The starting design was a helical minibinder of 73 residues, set against a DUF3304 domain-containing protein from Cupriavidus. All structures and binding outcomes described here were computed predictions, and none was measured in an experiment.

Target sequence: MAVAISGCAVAPTSRIFVSPESVNYTEDYIHRYSILRISGERYGVGGGQVRPFSRGGAGSGDCCVWLPGIGQSIKVEWKVGEFHDLRPHWKTFSKDVVIIGEAPSKANAEGYLIIRFFEGHEIEAEFVQREKFHPANPRTDAAFSGKRLMRRKGE

Starting binder sequence: MSRKEEMERLIEELREELRKIKEEVDRKGKAAEEEARQKVFMVQHKYRKLMREEFGYPISERELYRIEKEVFR

Predicted starting complex, target first:
Amino acid sequence: MAVAISGCAVAPTSRIFVSPESVNYTEDYIHRYSILRISGERYGVGGGQVRPFSRGGAGSGDCCVWLPGIGQSIKVEWKVGEFHDLRPHWKTFSKDVVIIGEAPSKANAEGYLIIRFFEGHEIEAEFVQREKFHPANPRTDAAFSGKRLMRRKGE
Amino acid sequence: MSRKEEMERLIEELREELRKIKEEVDRKGKAAEEEARQKVFMVQHKYRKLMREEFGYPISERELYRIEKEVFR
Repeated sequence: MAVAISGCAVAPTSRIFVSPESVNYTEDYIHRYSILRISGERYGVGGGQVRPFSRGGAGSGDCCVWLPGIGQSIKVEWKVGEFHDLRPHWKTFSKDVVIIGEAPSKANAEGYLIIRFFEGHEIEAEFVQREKFHPANPRTDAAFSGKRLMRRKGE
Repeated sequence: MSRKEEMERLIEELREELRKIKEEVDRKGKAAEEEARQKVFMVQHKYRKLMREEFGYPISERELYRIEKEVFR
């Protein structure tokens, strides 16, 4: 117990209020993705039409939901196929992921949950508070509208 | 109406929604400020999406923040 308290971890007591944003570092077309509790129950937001990396790697995102804060886990479910595939042909993947990111400057911060999709059906989920969501911040690859550099999980 | 004028009209709608939130904060005081942050974020997301979908204009968070500060000054 004392070791956990002395770990300099910011207490993950604050929730975050998020809109998901997405970046696709694969060549899959992602028709839909959803944010779920570990239990599988939906938080009620997600996004879709996430283009392959060669086509910009961007997609749409819903607004807006309270999630647990940095350090807590969520589940992301996503559906891939060819661009023109109808729903029965989509393939579904699911992964539990820890929300990462810089500690917010305020309690119950609003901002973006950047979902990054990587080859091998790997993902990241990073919270970037609203005030830091701009192209000059290297953690906001979802905000960048120009040439996007390839990124690997953990980078 | 030109495409530029249509975009400017949408921005004015955003300002009006933000003004309503500001009026609520002014009336209710500090107790409403945290809730107002979420409302502002939701309104700005709505108009960011509309600008992109209707005009192909990817309005930035910096631009949205500037509009917000003008309304809340």

The binder met the target with its second and third helices. At the centre, Phe41 of helix 2 sat in a pocket formed by target Phe17, Val18, Ser19, Cys64, Glu110, Gly111, Tyr112 and Arg130, with binder Gln38 and Met42 covering the adjoining surface. On one side, binder Glu34 and Arg37 held the target loop around Asn108. On the other, binder His45 and Arg48 reached target Ser19 and Glu21, respectively. Target Arg130 formed a hydrogen bond with binder Gln44 and salt bridges with Glu61 and Glu68 of helix 3.

The first design, R37Y/M42H, scored far below the start. Binder Arg37 had formed a salt bridge with target Glu110 and hydrogen bonds to the backbone of Ala107 and Asn108, while binder Met42 had rested on target Phe17, Cys63 and Cys64. The variant could not be placed reliably. Losing the positive charge and putting a polar ring on a nonpolar patch were both plausible causes.

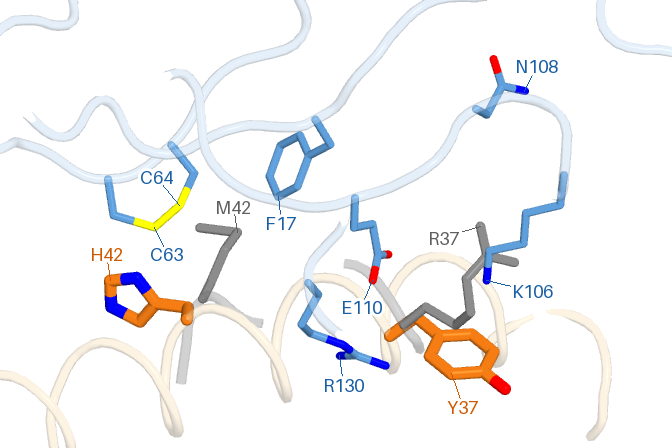
R37Y/M42H near target Phe17, Cys63, Cys64, Asn108 and Glu110, with old side chains in gray, new ones in orange and target residues in blue. In every panel, a dashed line is a polar contact in that particular model; the text follows the consensus of the predictions, so the two can differ.

M42K/P58Y gave a predicted loss against the start. Binder Lys42 still lay against target Phe17, Cys63 and Cys64. Tyr58, in a binder loop that position had left unengaged as proline, hydrogen-bonded to the backbone of target Phe133 and touched His134, Pro135 and Phe144. However, the binder shifted, losing the hydrogen bonds from its Glu34 to target Asn108 and from its Arg37 to target Ala107. The added contacts apparently did not repay that shift or the cost of a charge on a nonpolar surface.

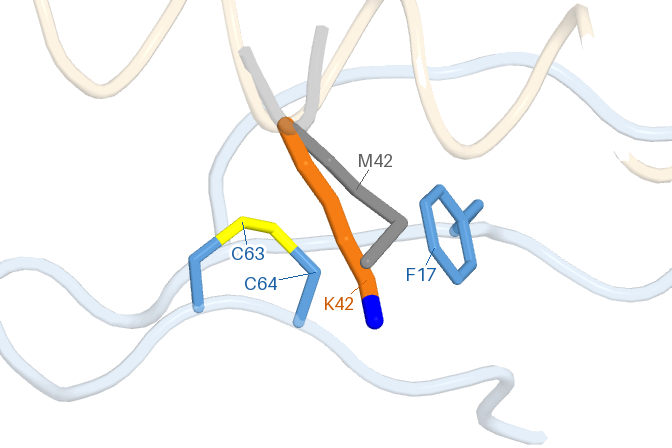
M42K beside target Phe17, Cys63 and Cys64.

The predicted effect of R48H/R52E was strongly negative. Binder Arg48 had paired with target Glu21 and leaned on Tyr112, whereas binder Arg52 had only grazed target Ser60. No trustworthy arrangement emerged for the variant. Removing two positive charges and adding a negative one may have made this end of helix 2 a poor partner for target Glu21.

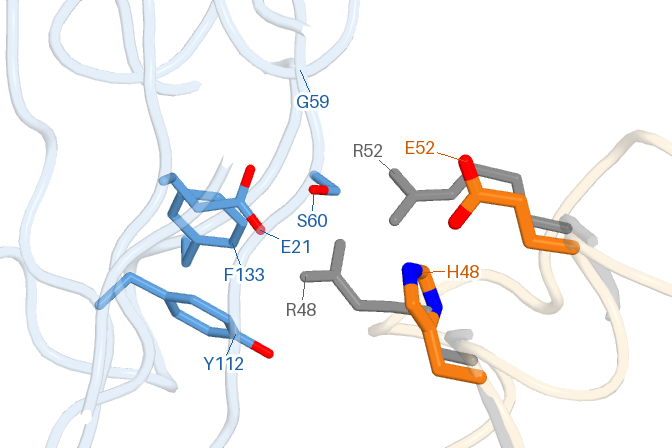
R48H/R52E with target Glu21, Ser60 and Tyr112.

R48I/E61V scored below the start. Binder Ile48 lost the salt bridge to target Glu21 and only brushed Tyr112 and Phe144. Binder Glu61 had hydrogen-bonded to target Tyr112, paired with Arg130 and lain against Phe133, but valine touched His134 instead. Both replacements were short and nonpolar, and probably gave up polar bonds without reaching far enough to compensate through packing.

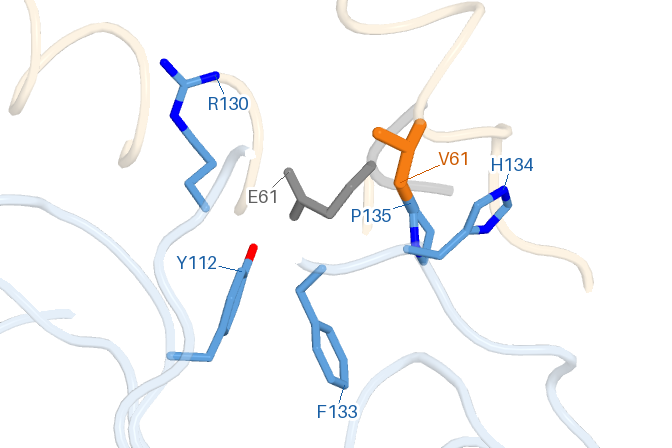
E61V among target Tyr112, Arg130, Phe133 and His134.

F41Q/E68D brought a large predicted loss, and its position on the target was uncertain. Glutamine put a polar amide in place of the binder ring that had filled the central pocket, and aspartate shortened the side chain that had reached target Arg130. The ring's extensive contacts made its removal the likelier cause, although the pairing left that unproven.

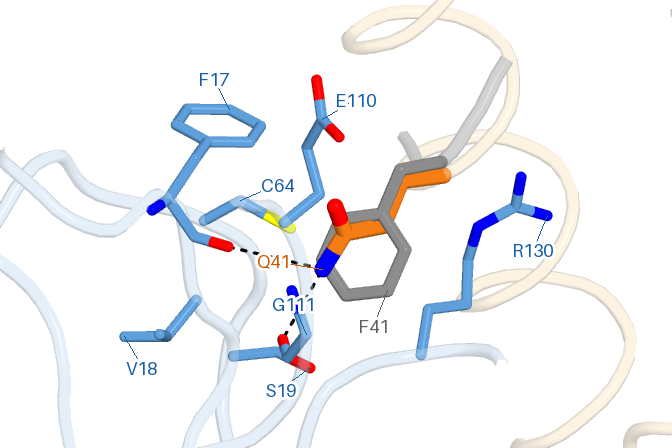
F41Q with target Phe17, Val18, Ser19, Cys64, Glu110, Gly111 and Arg130.

F41L/Y65I also scored far below the start, with no dependable model of the complex. Binder Tyr65 had made only glancing contact with target Arg130, so suspicion again fell on binder position 41. Leucine kept the hydrophobic character, which suggested that the pocket might also need the size and flat face of phenylalanine.

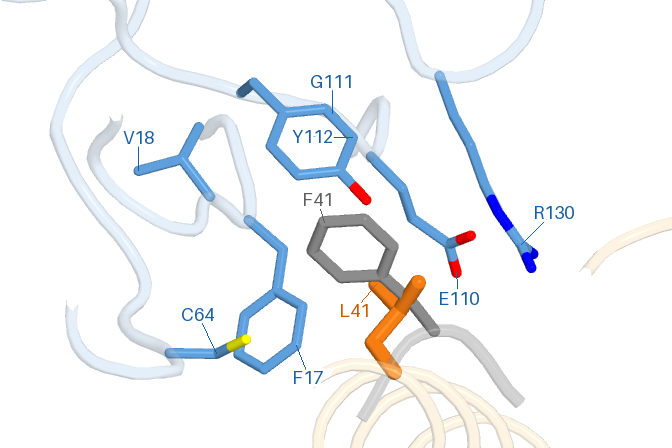
F41L with target Phe17, Val18, Cys64, Tyr112 and Arg130.

R37E/M42Q was predicted to be very harmful. Its contacts could not be read with confidence, but in the starting arrangement binder Glu37 would have faced target Glu110, turning attraction into repulsion. Binder Gln42 would have offered a polar tip to target Phe17, Cys63 and Cys64, where methionine had supplied a nonpolar one.

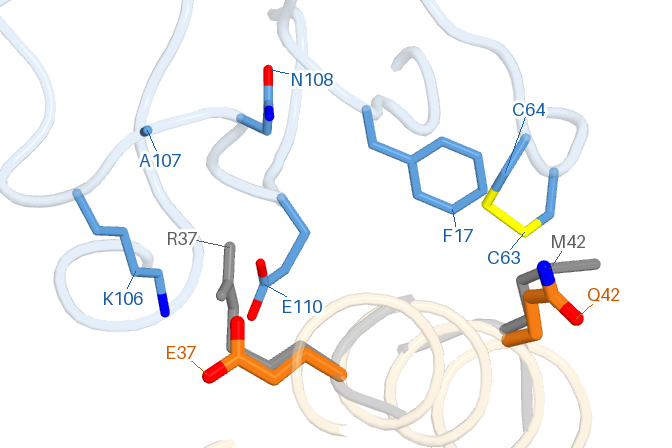
R37E/M42Q laid onto the earlier design's pose, near target Phe17, Cys63, Cys64, Lys106 and Glu110.

With M42Q/R48I, the predicted loss was again large, and the binder found no well-defined position. The design removed both the methionine that covered target Phe17 and the arginine that paired with target Glu21. R48I had been less costly alongside E61V, hinting that glutamine was a poor substitute for binder Met42.

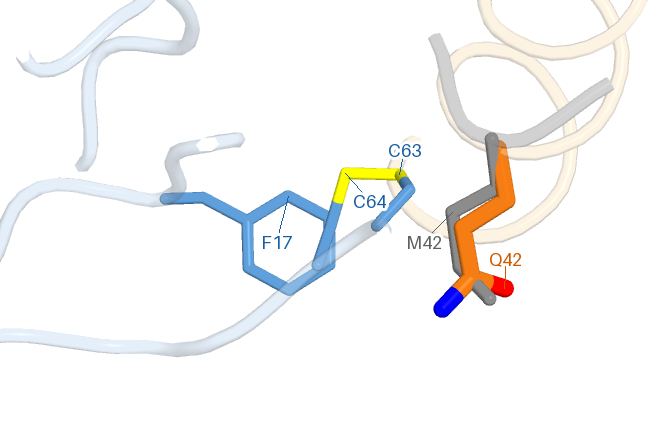
M42Q next to target Phe17, Cys63 and Cys64.

E61D/E68R fell far below the start. Both original binder glutamates had formed salt bridges with target Arg130. Aspartate shortened the reach of one, and arginine reversed the charge of the other. A disturbed charge match was a reasonable explanation, though the modelled complex was too uncertain to confirm it.

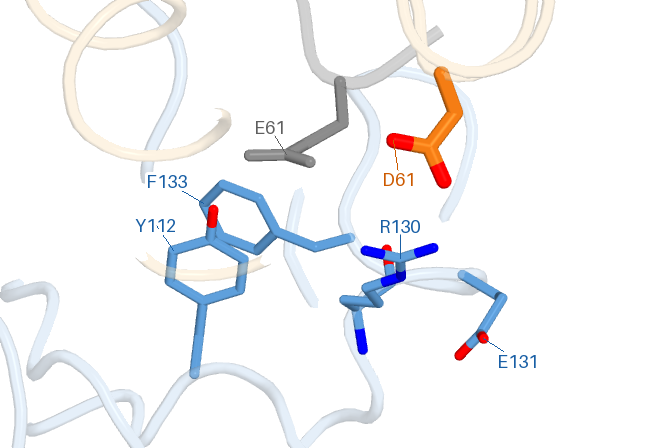
E61D near target Tyr112, Arg130, Glu131 and Phe133.

R37S/Y65Q had a negative predicted effect. Binder Ser37 hydrogen-bonded to target Lys106 and Glu110 but lacked arginine's salt bridge and its bonds to the loop backbone. Binder Gln65 merely skimmed target Glu131. Farther away, binder Arg48 let go of target Glu21 and Tyr112, and binder Glu61 lost its hydrogen bond to that tyrosine. A small polar residue seemed able to do only part of arginine's job.

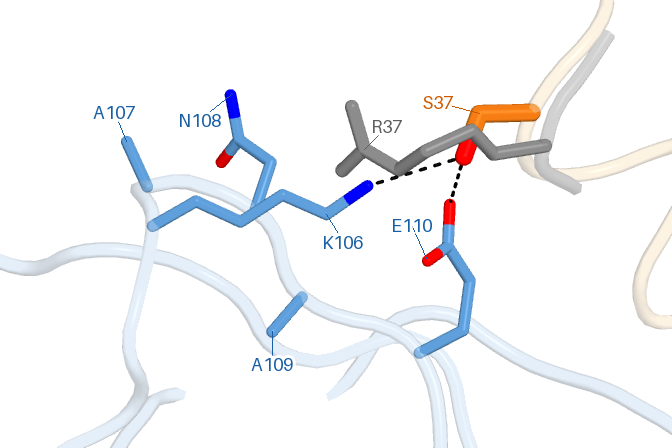
R37S alongside target Lys106, Ala107, Asn108, Ala109 and Glu110.

Q38W/E68L produced a large predicted loss and no credible placement. Binder Gln38 had fitted against target Phe17 and Trp66 while hydrogen-bonding to the backbone of Asn108. Tryptophan may have been too bulky for that space despite its aromatic neighbours, and leucine at binder position 68 could not keep the salt bridge to target Arg130.

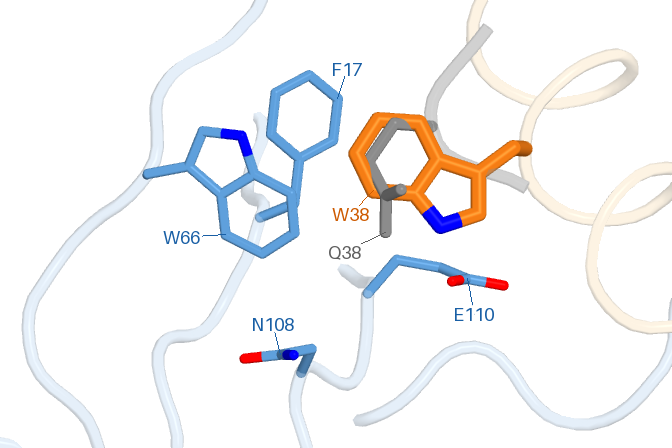
Q38W with target Phe17, Trp66, Asn108 and Glu110.

Y65S/E68L was predicted to be harmful. Neither new residue kept a steady contact, so target Arg130 lost its pairing with binder Glu68. Binder Arg52 took over target Glu21 from binder Arg48, and binder Phe41 drew away from target Val18. Loosening helix 3 may have rearranged the wider interface. The loss was milder than with Q38W/E68L, suggesting that the tryptophan had carried a cost of its own.

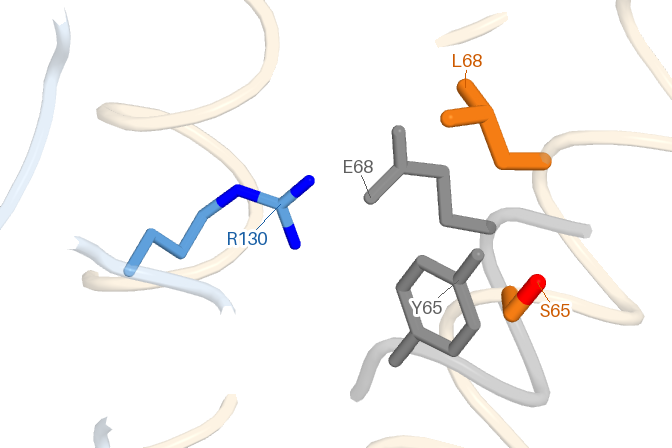
Y65S/E68L beside target Arg130.

A31K/E61F scored above the start and became the best design so far. Binder position 31 had no steady target contact before or after. Binder Phe61 gave up glutamate's hydrogen bond and salt bridge but stayed against target Tyr112 and Phe133, aromatic neighbours that plausibly suited another ring. Binder Tyr65 now settled against target Arg130 and hydrogen-bonded to its backbone, while binder Arg48 lost target Glu21 and Tyr112. The contacts pointed toward E61F, but its effect was not isolated. Both substitutions were carried forward.

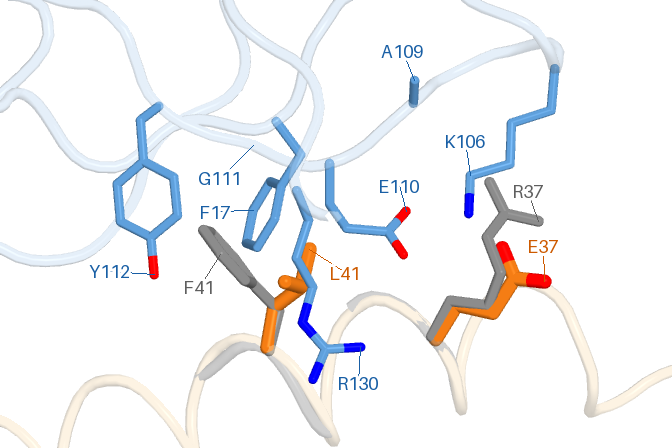
F41L/R37E laid onto the earlier design's pose, near target Phe17, Lys106, Glu110, Tyr112 and Arg130.

One further design, R37E/F41L, had been made from the starting sequence just before A31K/E61F, and it scored far below the start. It had no reliable position on the target. The likely liabilities were a negative charge facing target Glu110, where binder Arg37 had made a salt bridge, and a smaller side chain in the pocket that binder Phe41 had filled. A31K/E61F left both of those binder residues intact.

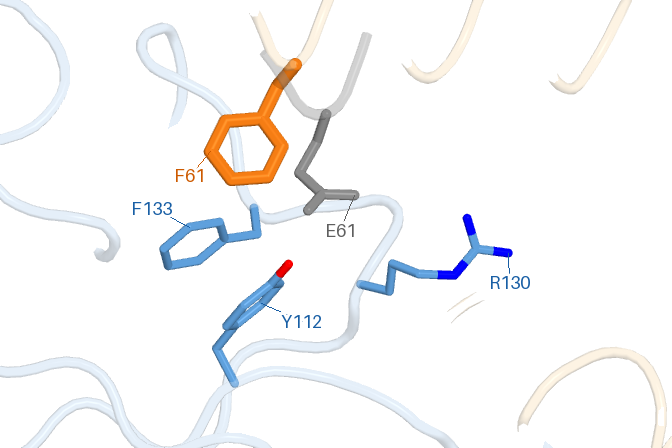
E61F with target Tyr112, Arg130 and Phe133.

R37W/F61V, made on the A31K/E61F background, scored far below the best design so far. Its binding geometry was unresolved. Tryptophan could not reproduce the salt bridge from binder Arg37 to target Glu110, and valine offered much less surface to target Tyr112 and Phe133 than binder Phe61 had. Either change could have contributed.

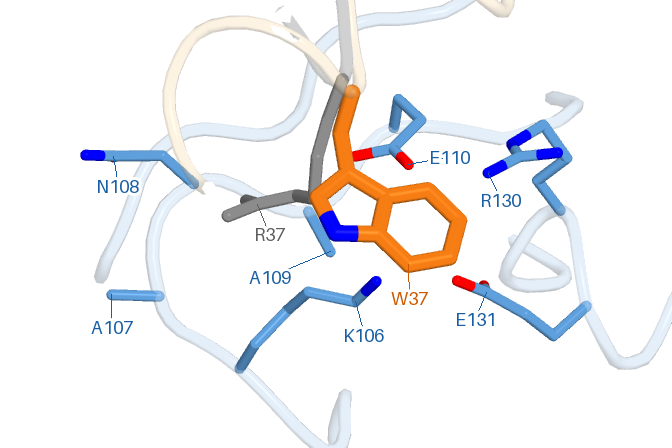
R37W laid onto the earlier design's pose, near target Lys106, Ala107, Asn108, Glu110 and Arg130.

H45T/Y47F gave a predicted gain over the best design so far, and both substitutions were kept. Binder His45 had hydrogen-bonded to target Ser19 and the backbone of Gly61. Threonine bonded to target Tyr112 instead, while retaining contact with Cys63. Binder Lys46 now also touched target Cys63, and binder Arg48 regained its salt bridge to target Glu21 and added a hydrogen bond to Tyr112. The smaller threonine may have let helix 2 sit more snugly. Binder position 47 made no steady contact in either form, but an indirect contribution remained possible.

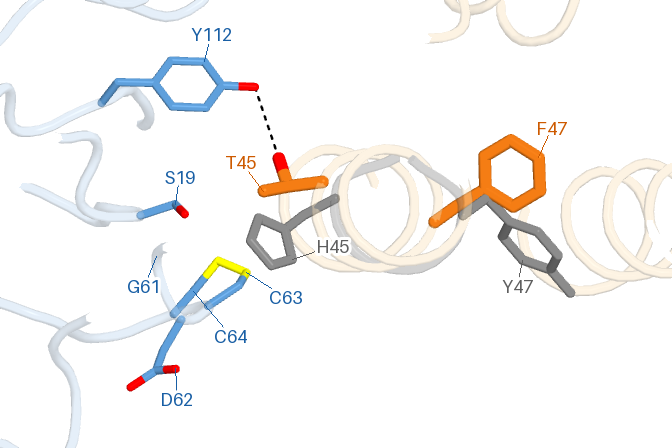
H45T/Y47F with target Ser19, Gly61, Cys63 and Tyr112.

V40I/E53R was predicted to be harmless, scoring about level with the best design so far, and was not carried forward. Binder Ile40 grazed target Arg130 just as valine had, and binder Arg53 lost glutamate's faint contact with target Ser60. Both positions appeared too peripheral for these changes to matter much.

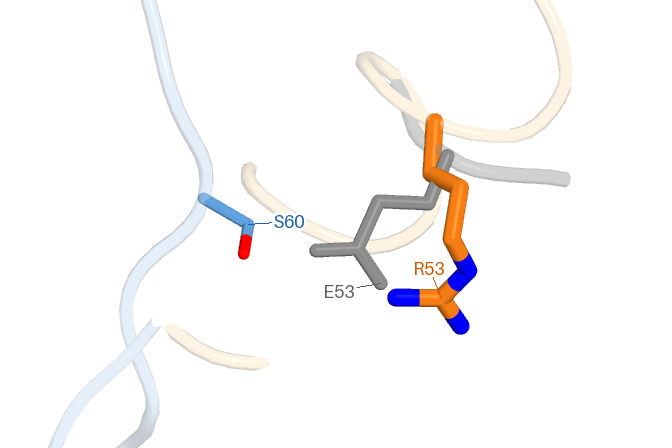
E53R near target Ser60.

The best design overall was A31K/H45T/Y47F/E61F, which scored far above the start and had a confidently predicted interface. In that model, binder Lys49 also paired with target Glu21 and hydrogen-bonded to Ser19 and the backbone of Pro20, Gly61 and Asp62. Binder Phe61 rested on target Phe133.

Final binder sequence: MSRKEEMERLIEELREELRKIKEEVDRKGKKAEEEARQKVFMVQTKFRKLMREEFGYPISFRELYRIEKEVFR

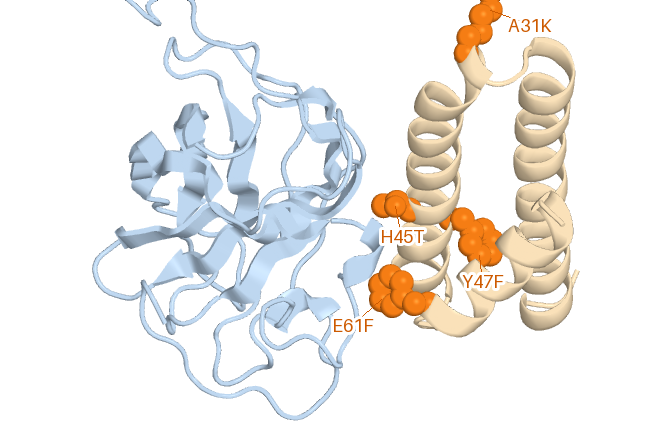
The whole final complex, with the target in pale blue, the binder in pale orange and the side chains that differ from the start as orange spheres.

For this target, the predictions favored a binder helix with phenylalanine at 41 in the central pocket, a flexible nonpolar methionine at 42, and a slim, hydrogen-bonding glutamine at 38. Around that core they favored long, positive side chains, with binder Arg37 reaching target Glu110 and the adjacent loop backbone, and binder Arg48 and Lys49 near target Glu21. Target Arg130 was best served by binder Gln44, Tyr65 and the negative Glu68. The predicted gains came with an aromatic ring at binder position 61 and a small hydroxyl-bearing residue at 45, though every substitution was tested with a partner, so individual roles remained inferences. The predictions disfavored designs that replaced binder Arg37 or Phe41, put polar residues at 42 or a bulky ring at 38, shortened the side chain at 48 or 61, or removed the negative charge at 68.